The target, a YCII-related domain-containing protein from Hymenobacter, posed a problem of mixed chemistry. Its site combined a helical surface of alanine, leucine and phenylalanine with charged side chains and a neighboring loop. A binder had to cover the nonpolar surface without stranding polar groups away from water or a partner.

Target sequence: MSLFAYLLQPAGGTLSCPEAAQAEAEILAAHFRHLQRLQVGHLLKLAGVGGQANFGMVLFEAESSAMAEAVMNADPLVSSGCMTAQCVPFQIVLQSMSTQLPNAA

Starting nanobody (VHH) sequence: QVQLVESGGGLVQPGGSLRLSCAASGSTSGILLTGWYRQAPGEQRESVASMARFGSTDYADSVKGRFTISRDNAKNTVALQMNSLKPEDTAVYYCHALSFTSGREVDYWGQGTQVTVSS

Backbone model:
């Protein structure tokens, strides 16, 4: 198991989330369920939002970079085209109290 | 838990304008959708306008072109600008948020603010 991060950003250019608010809300709800599946499986280490609440970060464990990219691409925000993301290996250099760290792998 | 507090209601003449505001507080990072519903006496509560997290909007047909929903993310507020008001717009207006909380979608409601359009 290794640690990976993907950053969610608006798709940019001409494409964005669905024009209807209900459709966008459904995609975002599905995104939260995707994160919850990672959390229940003990893979999710951190998920958060930043900027104007349209920038996200997902920190998680996966067995390989290929698996990590599959997890990123399965995220409904990515698969729907609402957002783009890049998946990168991640190493924690410093961490404050109360946050669990992945096992050394 | 999300807490919603409305303001800006009141009495206005037909053709007038009002601006409603809703401040959200508490655990707001899970909010999927924020918006406004209204309920007139003897009527069911109906959706008026909504805005999703990334800015997509919906409006009821009866208010399109007259009402505008907007948001200030820095203040966690959503506003409804109501122009060209008609007597038919008279209702209690409720701020609404749909949030993903503890693995499920949960609706939160404000206490409501009265809007009365009368000559």

Residues are numbered sequentially along each chain, not by an antibody scheme, and every mutation was in the binder. All structures and outcomes were computational predictions about the interface, not measurements.

## Step 1: Leu32Tyr and Ser50Thr

Leu32, in CDR1, lay against target Leu28, Ala29 and Phe32, while Ser50, in CDR2, grazed target Ala21. The Leu32Tyr/Ser50Thr mutant was predicted to bind less avidly than the starting design. Tyrosine added target Ala25, but CDR2 lost contacts with target Pro18, Leu28 and Leu77. The larger ring may have shifted the binder, though neither mutation was tested alone.

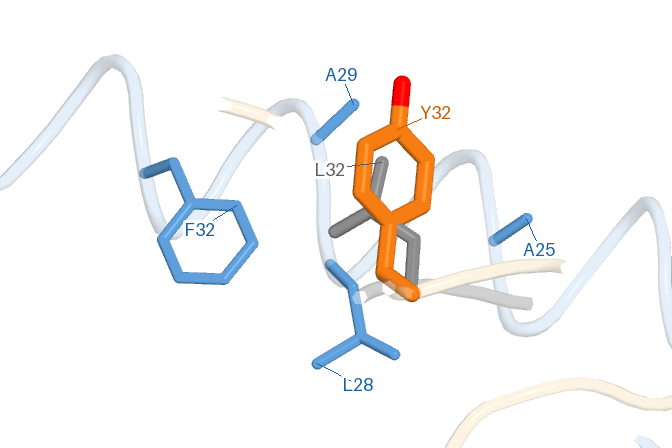
Leu32Tyr beside target Ala25, Leu28, Ala29 and Phe32, with the old side chain gray, the new one orange and the target blue. Dashes in these pictures mark polar contacts in a single prediction; the description keeps to bonds found in a majority of the models.

## Step 2: Ala52Gly and Gly55Leu

In CDR2, Ala52 rested on target Ala21 and Glu24, and Gly55 skimmed that glutamate. For Ala52Gly with Gly55Leu, binding was expected to hold, and the starting design stayed. Both new residues made only marginal contact, and neighbors lost target Pro18, Leu28 and Asn54. The contacts did not explain why these losses were tolerated.

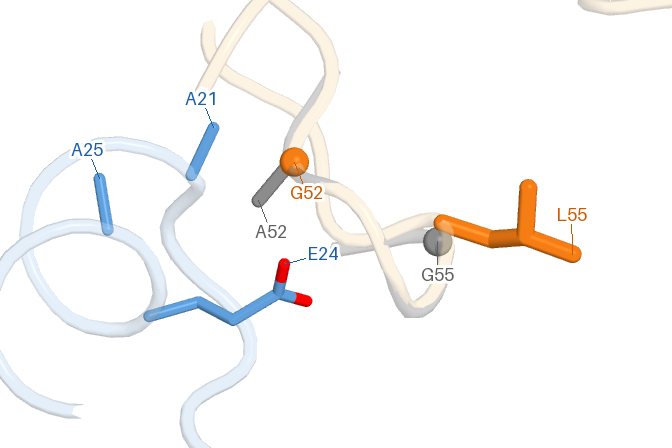
Ala52Gly and Gly55Leu with target Ala21, Glu24 and Ala25.

## Step 3: Gly55Phe

Gly55Phe put a ring where glycine had scarcely reached target Glu24. The predicted effect was neutral, and the mutation was not kept. Phenylalanine only brushed target Glu24 and Gln52, suggesting that it found little surface to bury.

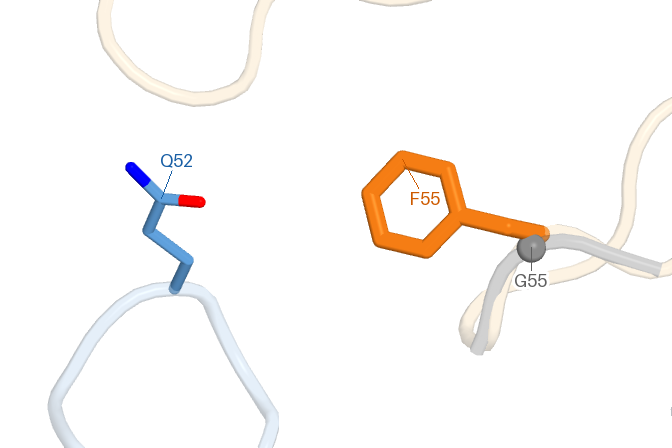
Gly55Phe with target Gln52.

## Step 4: Ser56Leu

Ser56, in CDR2, hydrogen-bonded to target Glu24 and the backbone of Pro18, and nestled against target Glu19, Ala20 and Ala21. Ser56Leu was modelled as sharply affinity-lowering relative to the starting design. No reliable binding pose emerged. Leucine was probably too bulky for this tight corner.

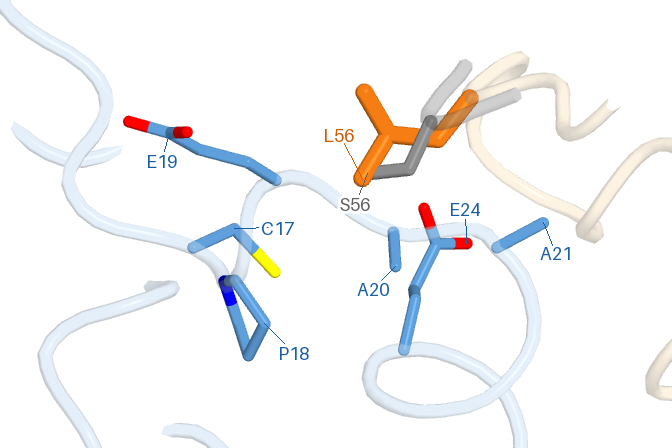
Ser56Leu with target Cys17 through Ala21 and Glu24.

## Step 5: Ser50Pro and Ser56Thr

Ser50 lay at the fringe of target Ala21, and Ser56 bonded to target Pro18 and Glu24. The Ser50Pro/Ser56Thr mutant was predicted to bind far less avidly than the starting design, and could not be placed with confidence. Threonine's extra methyl may have crowded the site, or proline may have distorted the binder's backbone.

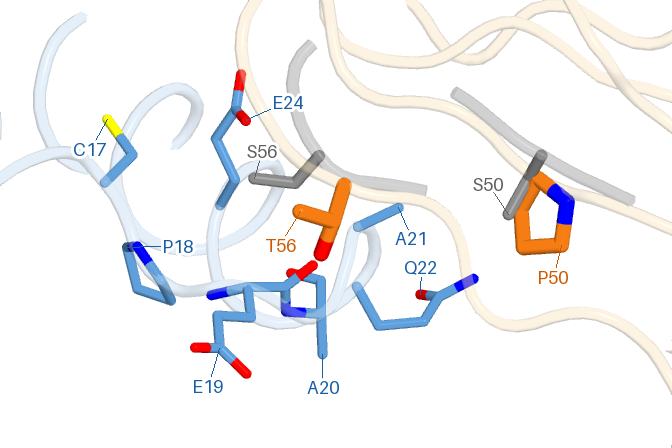
Ser56Thr and Ser50Pro laid onto the earlier design's pose, with target Cys17 through Gln22 and Glu24.

## Step 6: Phe54Met and Ser56Tyr

Phe54, in CDR2, touched target Cys17, Glu24, Leu28, Asn54 and Leu77, while Ser56 sat along the target's Pro18 loop. For Phe54Met with Ser56Tyr, binding was expected to fall steeply, and the starting design again stayed. The pose was too uncertain to interpret. Bulk at binder position 56 was a likely cause, although methionine could have contributed.

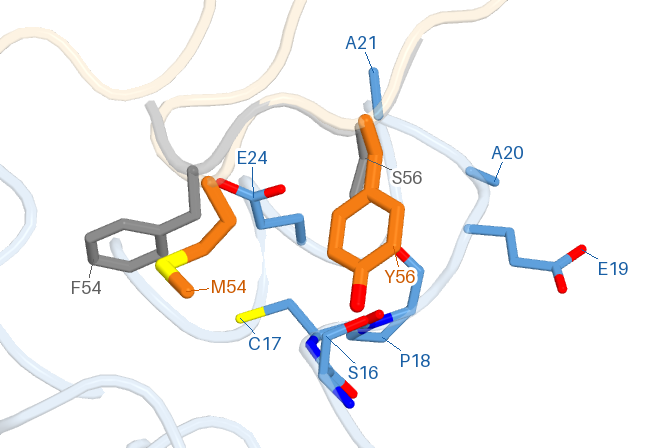
Phe54Met and Ser56Tyr laid onto the earlier design's pose, with target Ser16 through Ala21 and Glu24.

## Step 7: Gly55Tyr

Gly55Tyr replaced the glycine at the edge of target Glu24. Its computed effect on binding was neutral, and it was not adopted. Like phenylalanine, tyrosine merely grazed target Glu24 and Gln52, while binder Phe54 lost target Leu28 and Leu77. Side chains at position 55 probably faced mostly solvent.

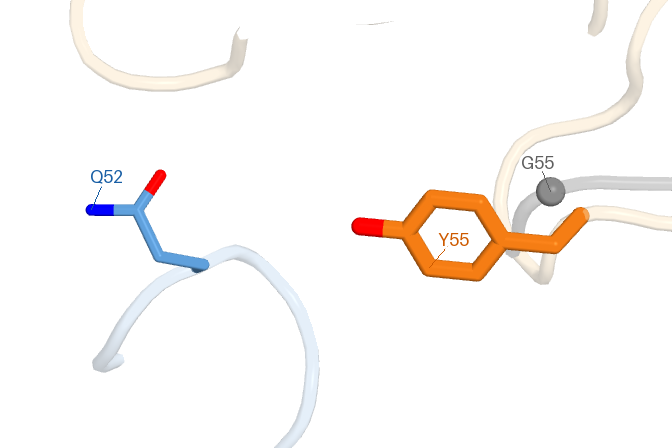
Gly55Tyr with target Gln52.

## Step 8: Phe100Val

Phe100, in CDR3, leaned on target Phe32 and Arg33. Phe100Val was modelled as affinity-lowering against the starting design. Valine still met target Phe32 but no longer Arg33, so the short, branched side chain apparently lacked the reach to cover both.

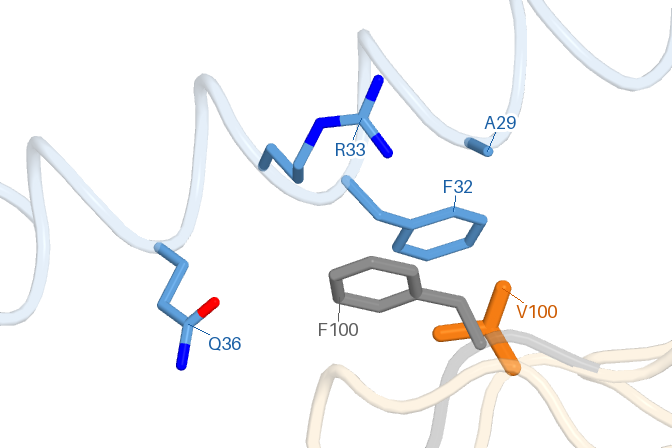
Phe100Val with target Ala29, Phe32, Arg33 and Gln36.

## Step 9: Ser56Gly

Ser56Gly removed the side chain lodged between the target's Pro18 loop and Glu24. The mutant was predicted to bind more avidly than the starting design and became the best design so far. Glycine kept only the backbone hydrogen bond to target Glu24, and binder Phe54 lost target Leu28 and Asn54. However, binder Thr57 gained a backbone-to-backbone bond with target Ala21. Removing the side chain probably let the main chains approach, consistent with the poor showing of every variant carrying a larger residue here.

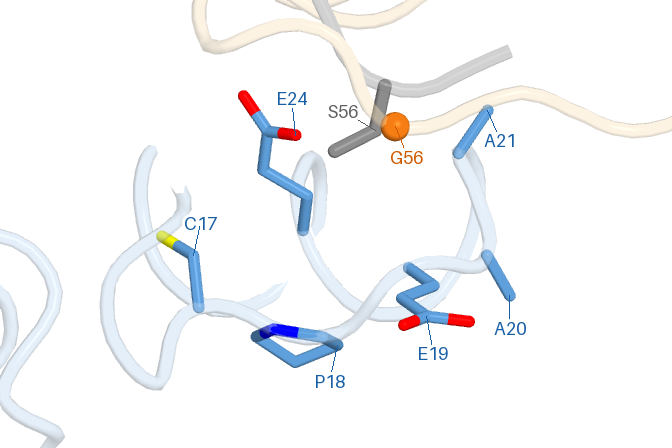
Ser56Gly with target Cys17 through Ala21 and Glu24.

## Step 10: Leu32Ile and Glu105Asp

Leu32 covered target Leu28, Ala29 and Phe32, and Glu105, in CDR3, formed a salt bridge with target Arg33. For Leu32Ile with Glu105Asp, binding was expected to fall below that of the best design so far. Isoleucine touched the same residues and aspartate kept the bridge, so the contacts left the decline unexplained.

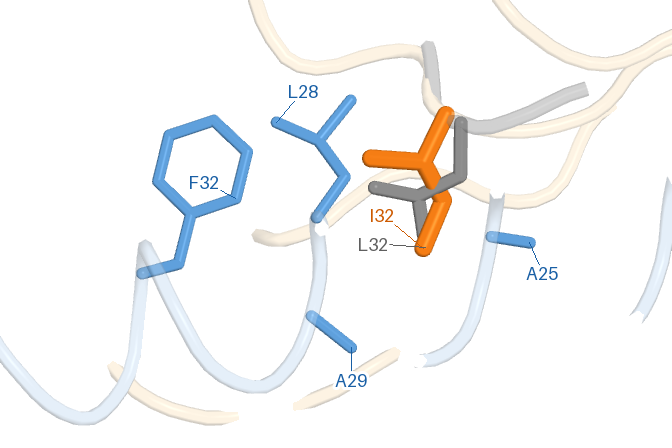
Leu32Ile with target Ala25, Leu28, Ala29 and Phe32.

## Step 11: Arg53Tyr

Arg53, in CDR2, touched target Leu28 and bonded through its backbone to target Glu24. The predicted effect of Arg53Tyr was neutral, and arginine stayed. Tyrosine preserved both interactions and added target Ala53, while binder Phe54 reached target Cys82. The position seemed to matter mainly for its backbone, which either residue could supply.

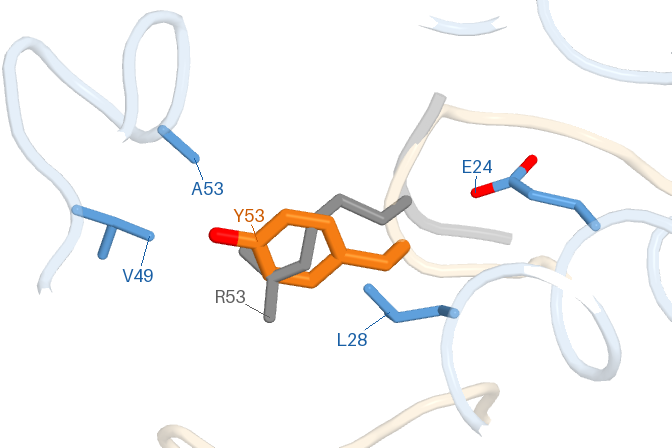
Arg53Tyr with target Glu24, Leu28, Val49 and Ala53.

## Step 12: Ser29His and Ala52Trp

Ser29, in CDR1, lightly touched target Phe32 and Val49, whereas Ala52 sat directly against target Ala21 and Glu24. Ser29His with Ala52Trp was modelled as strongly affinity-lowering against the best design so far. No dependable pose resulted. Tryptophan probably could not fit against the helix, though its effect was not separated from histidine's.

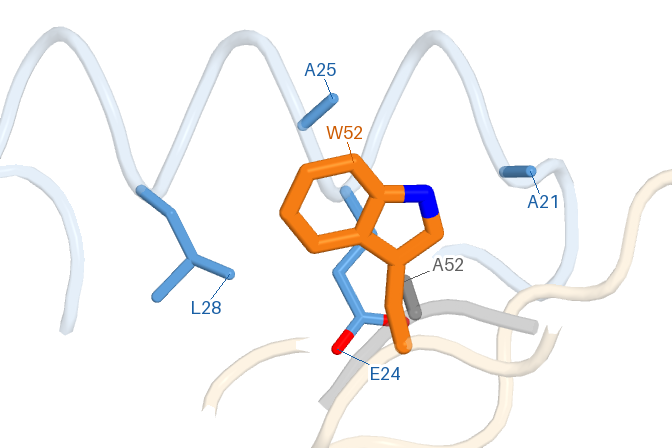
Ala52Trp with target Ala21, Glu24, Ala25 and Leu28.

## Step 13: Leu32Ile and Phe100Met

Leu32 met target Leu28, Ala29 and Phe32, next to where binder Phe100 met target Phe32 and Arg33. The Leu32Ile/Phe100Met mutant was predicted to bind more avidly than the best design so far, and both mutations joined Ser56Gly. Each position kept its partners, with isoleucine adding target Ala25 and methionine adding target Ala29. Binder Phe54 regained target Leu28 but lost Leu77. Flexible methionine may have followed the helix more closely than a ring could. Since Leu32Ile had also appeared in an unfavorable pair and neither was tried alone, the credit could not be divided.

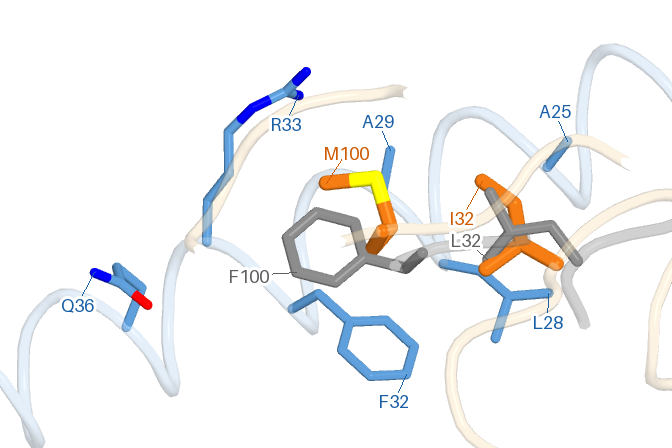
Leu32Ile and Phe100Met with target Ala25, Leu28, Ala29, Phe32, Arg33 and Gln36.

## Step 14: Gly103Asn

Gly103, in CDR3, made a backbone hydrogen bond to target Arg33. For Gly103Asn, binding was expected to fall, so glycine was retained. Asparagine lost that bond and only skimmed target Gln36. Glycine can adopt backbone angles that other residues find costly, which may have helped position the loop.

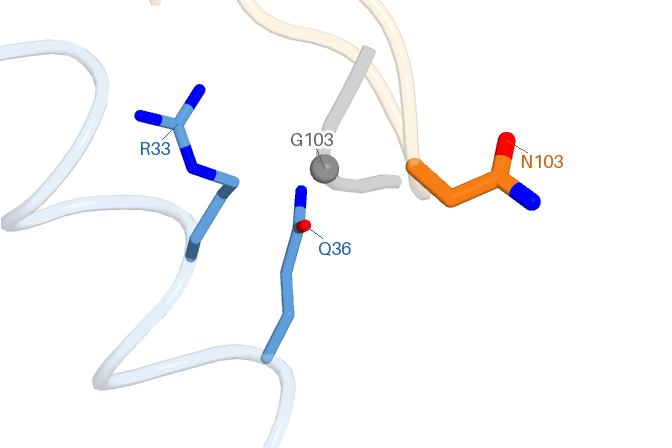
Gly103Asn with target Arg33 and Gln36.

## Step 15: Ala52Pro

Ala52Pro changed the alanine resting on target Ala21 and Glu24. The predicted effect was highly unfavorable compared with the best design so far, and the binder's placement became uncertain. Proline adds bulk, restricts the backbone and lacks an amide hydrogen, any of which could have disturbed CDR2.

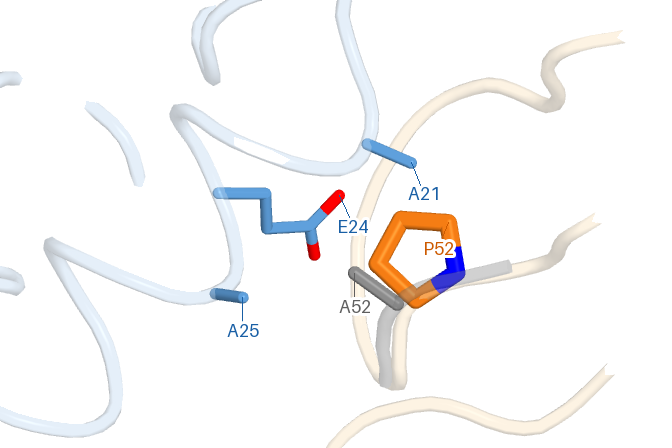
Ala52Pro with target Ala21, Glu24 and Ala25.

## Step 16: Phe54Leu

Phe54 now contacted target Cys17, Glu24, Leu28 and Met83, with a backbone bond to the glutamate. Phe54Leu was modelled as affinity-enhancing over the best design so far and was kept. Leucine retained that bond and lay against only target Glu24 and Leu28, while binder Gly55 gained its own backbone bond to the glutamate. The smaller side chain may have let CDR2 settle around the carboxylate.

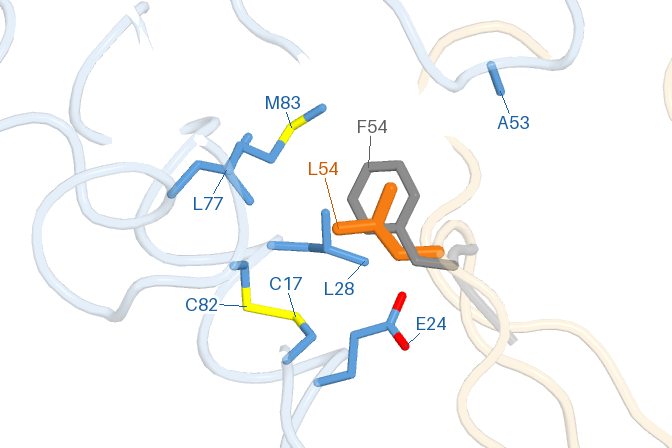
Phe54Leu with target Cys17, Glu24, Leu28, Ala53, Leu77, Cys82 and Met83.

## What the predictions favored

The overall best design carried Leu32Ile, Phe54Leu, Ser56Gly and Phe100Met. It was predicted to bind far better than the start, with a confidently modelled interface.

Final sequence: QVQLVESGGGLVQPGGSLRLSCAASGSTSGIILTGWYRQAPGEQRESVASMARLGGTDYADSVKGRFTISRDNAKNTVALQMNSLKPEDTAVYYCHALSMTSGREVDYWGQGTQVTVSS

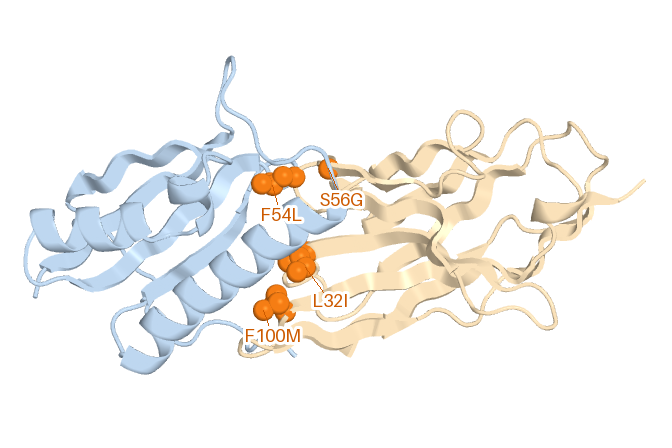
The final complex, with the target pale blue, the binder pale orange and the side chains that differ from the start as orange spheres.

The predictions favored meeting this target's polar groups largely with backbone. Binder residues 53 to 56 offered main-chain hydrogen bonds to target Glu24, while binder Thr57 and Asp58 bonded to the target backbone at Glu19, Ala21 and Gln22. This arrangement did best with glycine at binder position 56, leucine at 54 and a small residue such as alanine at 52. Aromatic rings at 53 or 55 brought no predicted gain.

Along the helix, the predictions favored nonpolar side chains with enough reach: binder Ile32 and Met100 together, alongside Leu33, with glycine retained at 103. They argued against shortening position 100 to valine, putting proline or probably a bulky residue at 52, and enlarging position 56.